Researcher: The target is a DUF5678 domain-containing protein from Candidatus Curtissbacteria, possibly a single domain of it: MVENARQRAMESFRQFEKDCDFRNAHLDEWHQEHGHQWVAVFQEELVATAGSKQKLYEELEVKGISKKEAVRAKLGVPRTIPH

The starting nanobody, numbered sequentially along its chain, is: QVQLQESGGGLVQAGGSLRLSCAASGIDVSGSYMAWYRQTPGKQRERIAIISSDGITDYVDSVKGRFTISRDDAKNTMYLQMNSLIPEDTAVYYCNLAVPSEDFSGEFWGRGTQVTVSS

Here is the predicted structure of the unmutated complex.
Amino acid sequence: MVENARQRAMESFRQFEKDCDFRNAHLDEWHQEHGHQWVAVFQEELVATAGSKQKLYEELEVKGISKKEAVRAKLGVPRTIPH
Amino acid sequence: QVQLQESGGGLVQAGGSLRLSCAASGIDVSGSYMAWYRQTPGKQRERIAIISSDGITDYVDSVKGRFTISRDDAKNTMYLQMNSLIPEDTAVYYCNLAVPSEDFSGEFWGRGTQVTVSS
């Protein structure tokens, strides 16, 4: 029982890292395409874009994707990408 | 601005203990994954312990039974209790915070603290 919960937690963390890498690799492309919209990545796919954070969360809910599991960003914000 | 500050490193004799702390500012650590990494010169950084938001922990084999990761979300701080230290534990130790719930989901890193274990 404890082993299964540990396995799920570690798999979720690993997927989070892959989703961050996927987002980081596409931020410039998405900024050119979508402007200053919000984006969400789930399982290494762009799954939602929206004009506000609230609308992004509504799209994720409709798709059955927990906002805790989606990697997000607002496009066009200057930032240093963490490694 | 998110900042992570490690403390508690230093020089210790083999068999001794140290307790590392990582204090976060500019962000609430609740809901995050937190981890300790270490790095020796010429080698890649290794994650040695991780703790989930719900307190589920995992360790690499080389530290199991000797090191304990814990969190105190009320103090916005993570700890690493290091017992039965051996010279092979000599490294720079980094704290890592992975936050899925922020406006830009990402990982944050501390500056690191040196731990030196003498024989």

Modeller: Every structure and effect here is computed by a prediction model, with no binding measured.

Researcher: What happens with D103→F and F104→M in the binder's CDR3?

Modeller: Predicted affinity falls. Binder D103 lies against target W38, and F104 against target R23, L27, A73, R79, I81 and P82. The mutant cannot be placed reliably, and neither change can be blamed alone. The starting design remains the reference.

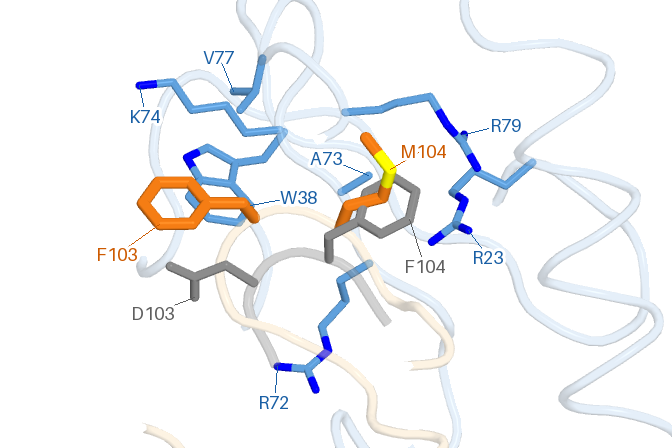
F104→M and D103→F near target R23, W38 and R79, with old side chains gray, new ones orange and target residues blue. Each close-up shows one of several predicted models, with close polar atoms joined by dashes; the text goes by what most predictions agree on, which may be fewer bonds.

Researcher: And I50→L in CDR2 with G106→D in CDR3?

Modeller: Predicted affinity rises sharply, and this mutant becomes the reference. Leucine keeps isoleucine's contacts with target M10 and F13. Where glycine only grazed target F16 and C20, aspartate forms salt bridges with target R23 and R79. The binder shifts: its framework R45 reaches target P82 and its R47 pairs with target E17, while F104 leaves target R23, A73 and R79. The new charge pairing is a plausible cause, though the changes come together.

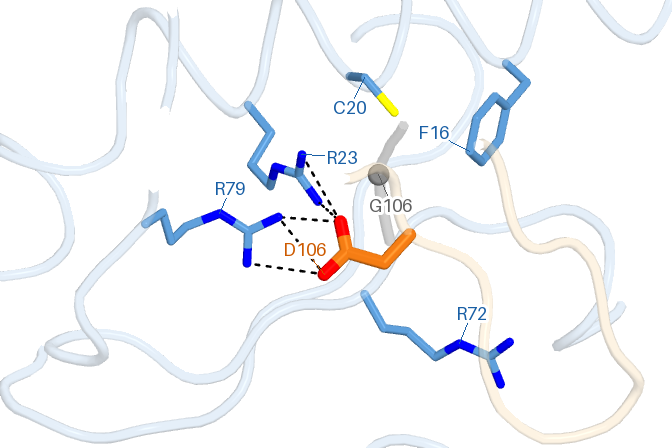
G106→D with target F16, C20, R23, R72 and R79.

Researcher: What does D106→N do?

Modeller: It brings a steep fall in predicted affinity, with no dependable binding pose. Asparagine is about the size of aspartate but neutral, which suggests that target R23 and R79 need a negative partner here.

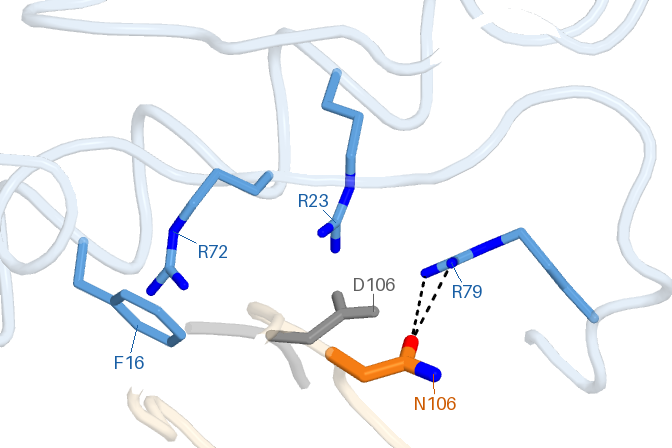
D106→N with target F16, R23, R72 and R79.

Researcher: How about T57→D in CDR2?

Modeller: Predicted affinity holds about level, so the reference stays. Either residue hydrogen-bonds to target R6 through its backbone, which may be why the side chain matters little. Binder D103 loses a backbone hydrogen bond to target R72 at no evident cost.

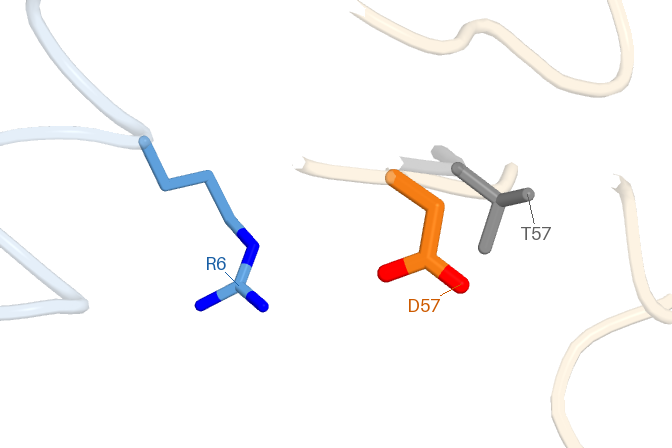
T57→D beside target R6.

Researcher: And L50→T?

Modeller: Predicted affinity falls heavily. Leucine rests on M10 and F13 of a target helix, and the threonine mutant has no trustworthy placement. A shorter, more polar side chain probably covers this hydrophobic patch poorly.

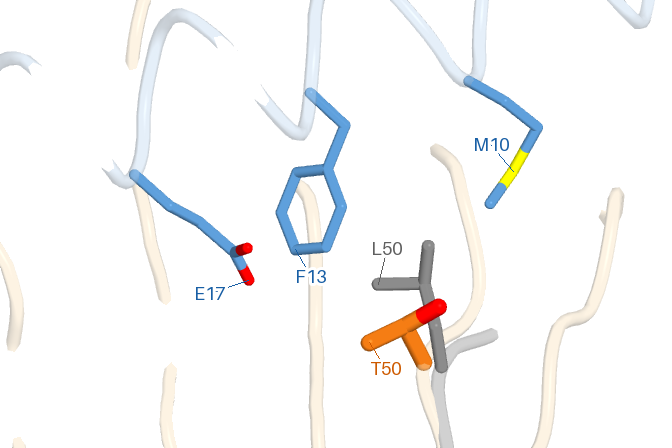
L50→T with target M10, F13 and E17.

Researcher: What about Y33→I in CDR1 with D103→A?

Modeller: The pair makes predicted affinity fall a long way. In the reference, the Y33 ring meets target F13, and the D103 backbone hydrogen-bonds to target Y57 and R72. The mutant's pose is uncertain. Losing the aromatic contact could matter, but so could altering the loop.

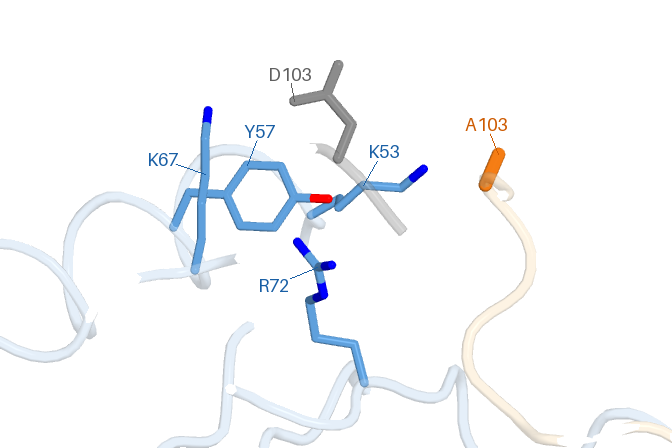
D103→A with target K53, Y57, K67 and R72, the mutant laid onto the reference pose.

Researcher: Suppose we take D58→L in CDR2 with D106→G.

Modeller: There is a large fall in predicted affinity. Leucine touches target R6 and M10 but cannot keep aspartate's salt bridge to R6. Glycine gives up the bridges to target R23 and R79. The binder moves, losing its Y37 hydrogen bond to target E17 and its R45 contacts with target P82. This fits a need for charge at 106, although D58→L may contribute.

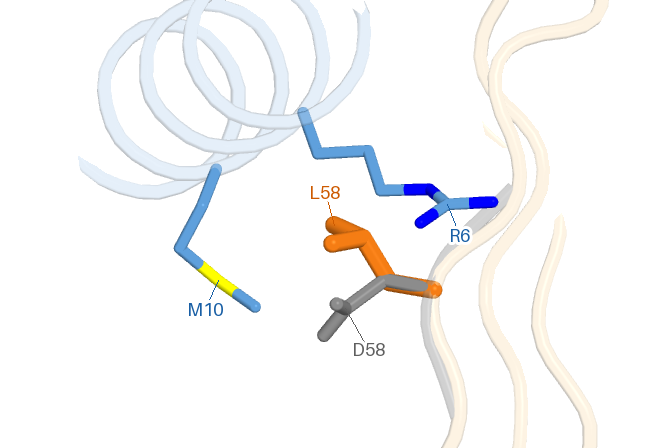
D58→L with target R6 and M10, the old binder laid onto the new pose.

Researcher: And F104→D with D106→I?

Modeller: Predicted affinity falls far, and no reliable complex emerges. F104 only brushes target Y57 and R72 in the reference, whereas isoleucine at 106 cannot form salt bridges with target R23 and R79. An aspartate at 104 apparently doesn't compensate, and may do harm itself.

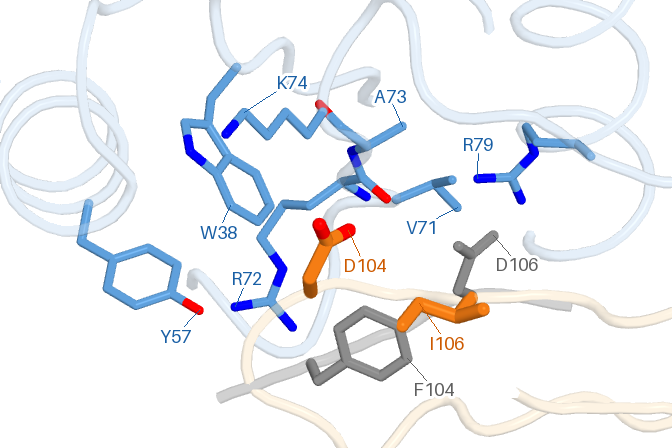
F104→D and D106→I near target Y57, R72 and R79, the mutant laid onto the reference pose.

Researcher: What does D103→N give?

Modeller: A sharp fall in predicted affinity, with the pose left in doubt. D103 bonds to target Y57 and R72 through its backbone, which asparagine shares, so the contacts don't explain this. Its negative charge may suit the basic surroundings or help shape the loop.

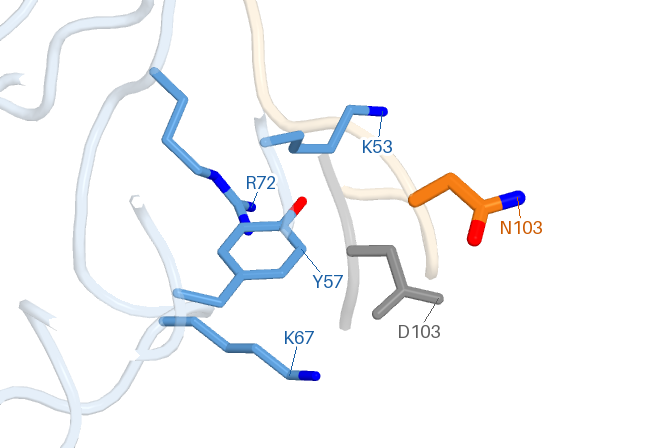
D103→N with target K53, Y57, K67 and R72, the mutant laid onto the reference pose.

Researcher: And F104→W?

Modeller: Predicted affinity rises substantially, making this the reference. Phenylalanine only skimmed target Y57 and R72, while the tryptophan residue makes a backbone hydrogen bond to R72. Binder E102 takes over from D103 in bonding to target Y57, and also meets target K67. The larger ring may act indirectly, by settling the loop differently.

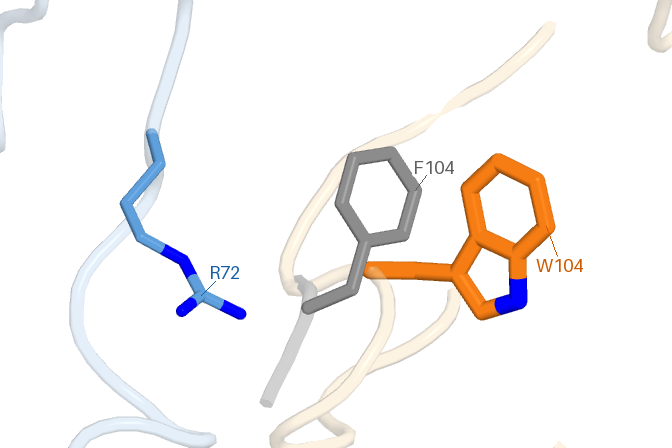
F104→W beside target R72.

Researcher: How does S105→H fare?

Modeller: Predicted affinity falls steeply. Serine hydrogen-bonds to the backbone of the target loop at K67, K68 and A70, and pairs backbone to backbone with target R72. Histidine keeps most of this and adds contact with target F16 and V71, but loses the K67 bond. Binder W104 also loses its bond to target R72, and P100 leaves target F16. The bulkier ring probably displaces its neighbours.

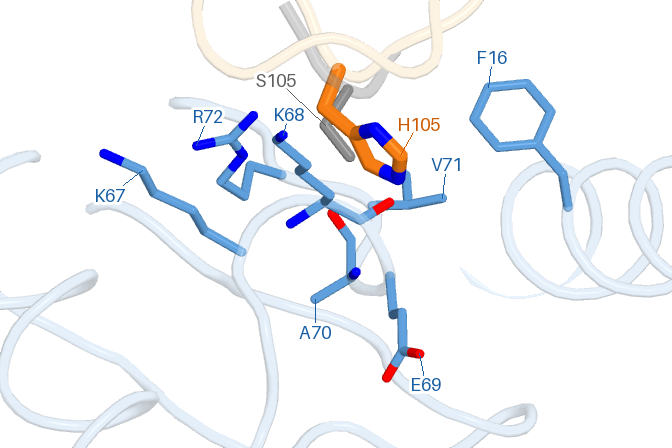
S105→H with target F16 and the K67 to R72 stretch.

Researcher: And S105→G?

Modeller: Predicted affinity falls, though less than with histidine. Glycine keeps the backbone pairing with target R72 but has no hydroxyl for the target loop. Elsewhere, binder Y33 gains contact with target A9, and D58 a salt bridge with target R6, without making up the loss. The site seems to want a side chain both small and able to hydrogen-bond.

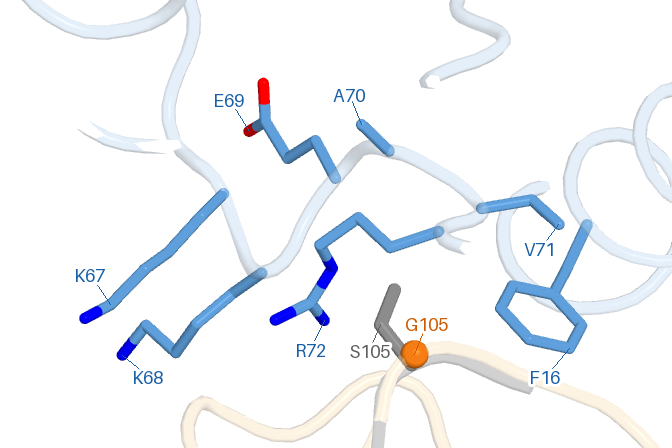
S105→G with target F16 and the K67 to R72 stretch.

Researcher: What about P100→Y in CDR3?

Modeller: That makes predicted affinity fall greatly. Tyrosine touches target F16 just as proline does, but binder W104 loses its bond to target R72 and W109 parts from target T80. Proline's compact, rigid ring may hold CDR3 in shape.

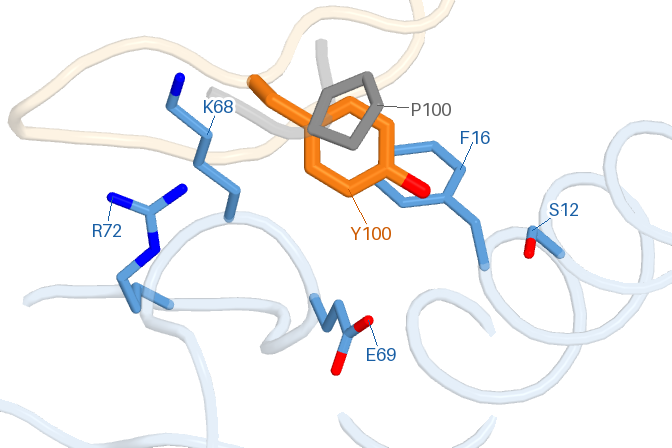
P100→Y with target S12, F16, K68, E69 and R72.

Researcher: And S101→E?

Modeller: The fall in predicted affinity is large. Serine's backbone hydrogen-bonds to target R72, whereas glutamate merely grazes target K68. Binder E102 loses target Y57 and K67, and Y33 its bond to target A9, despite new contacts from Y37 and E107. Adding negative charge near basic residues seems not to help if it unsettles the loop.

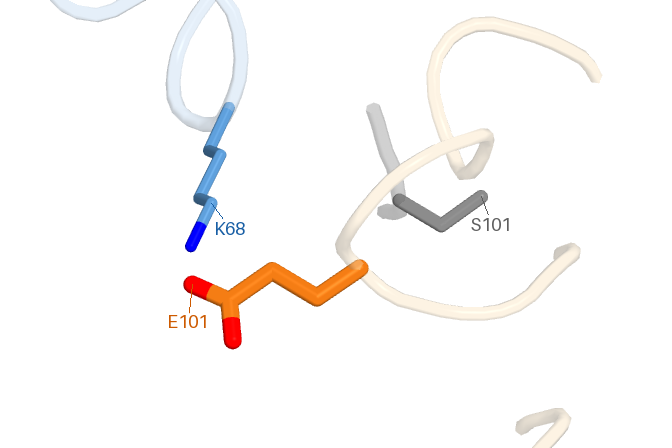
S101→E beside target K68.

Researcher: What comes of Y33→L with L50→N?

Modeller: Predicted affinity falls severely, and the binder has no convincing placement. Both original residues cover target F13; Y33 also hydrogen-bonds to the backbone of target A9, and L50 meets target M10. Losing the ring and adding a polar amide could each spoil that patch.

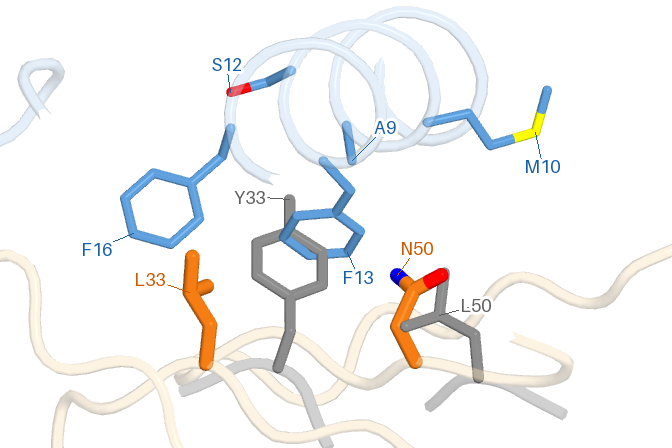
Y33→L and L50→N with target A9, M10, S12, F13 and F16.

Researcher: And E102→D with S105→P?

Modeller: Together they cause a deep fall in predicted affinity. D102 only skims target K67 and K68, lacking E102's backbone bonds to target Y57 and R72. Proline rests against target F16 and A70 but, with neither a hydroxyl nor a backbone NH, keeps none of serine's hydrogen bonds. Either change could be responsible.

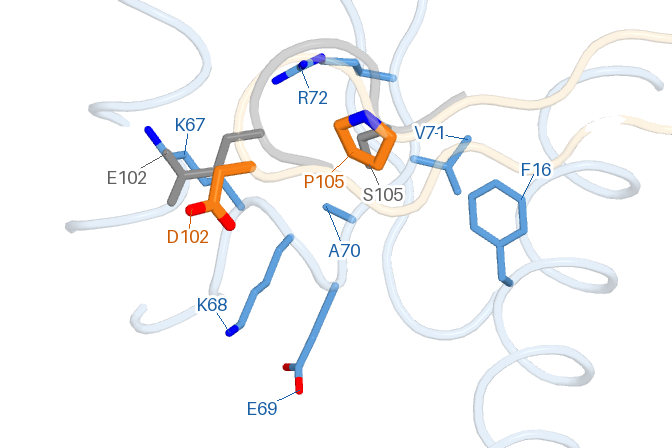
S105→P and E102→D with target F16 and the K67 to R72 stretch.

Researcher: How about L50→H with D103→G?

Modeller: Predicted affinity falls a great deal, leaving no credible pose. Histidine puts a polar ring where leucine meets target M10 and F13. Glycine removes the charge of D103, whose backbone now bonds to target K53, and may loosen the loop. Their shares can't be separated.

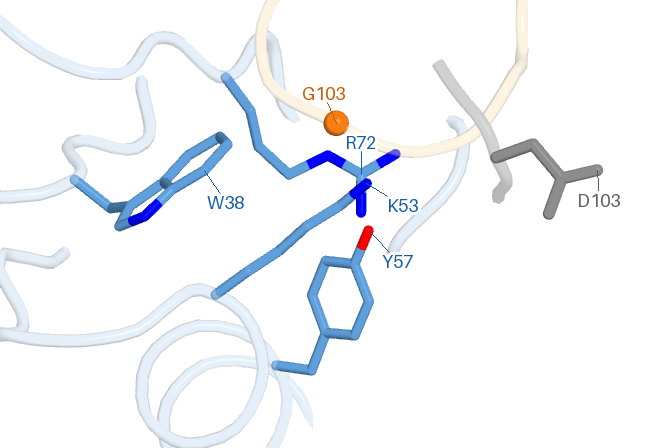
D103→G with target W38, K53, Y57 and R72, the mutant laid onto the reference pose.

Researcher: And D103→Y with S105→N?

Modeller: Predicted affinity falls sharply, and the pose is unresolved. Tyrosine replaces the acidic residue beside target K53, while asparagine may be too large for serine's place against target K67, K68 and A70. Both positions are also sensitive when changed alone.

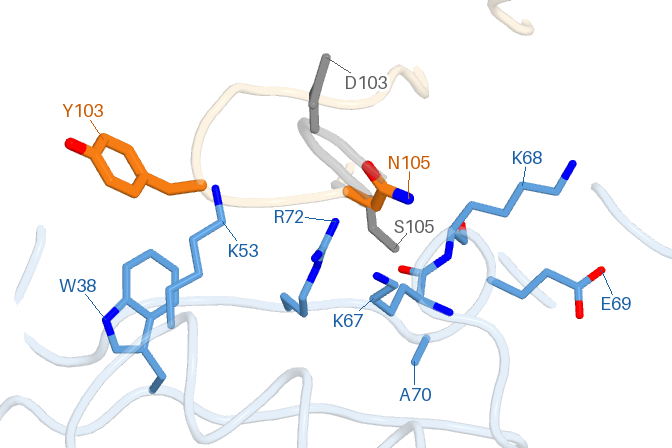
S105→N and D103→Y near target K53, K68, A70 and R72, the mutant laid onto the reference pose.

Researcher: Which design comes out best overall?

Modeller: The one carrying I50→L, G106→D and F104→W. Its predicted affinity is far above the start's, and its interface is confidently modelled: QVQLQESGGGLVQAGGSLRLSCAASGIDVSGSYMAWYRQTPGKQRERIALISSDGITDYVDSVKGRFTISRDDAKNTMYLQMNSLIPEDTAVYYCNLAVPSEDWSDEFWGRGTQVTVSS

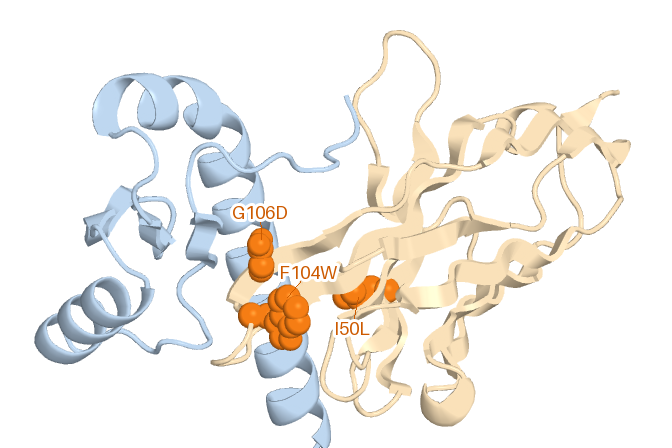
The final complex, target pale blue and binder pale orange, with side chains that differ from the start as orange spheres.

Researcher: What does this target want from a binder?

Modeller: The predictions favor hydrophobic cover for target M10, F13 and F16, supplied by binder Y33, L50, A98 and P100. They favor aspartate at binder 106, facing target R23 and R79. CDR3 does best with P100, S101, D103, W104 and S105, in a loop that hydrogen-bonds to target R72 and the K67 to A70 backbone. Framework residues complete the modelled interface, with Y37 and R47 at target E17, and R45 and W109 near target P82, though none of these is varied.

The predictions argue against a polar residue at 50, neutralizing 103 or 106, bulk at 100, glutamate at 101, and either enlarging or removing the serine side chain at 105.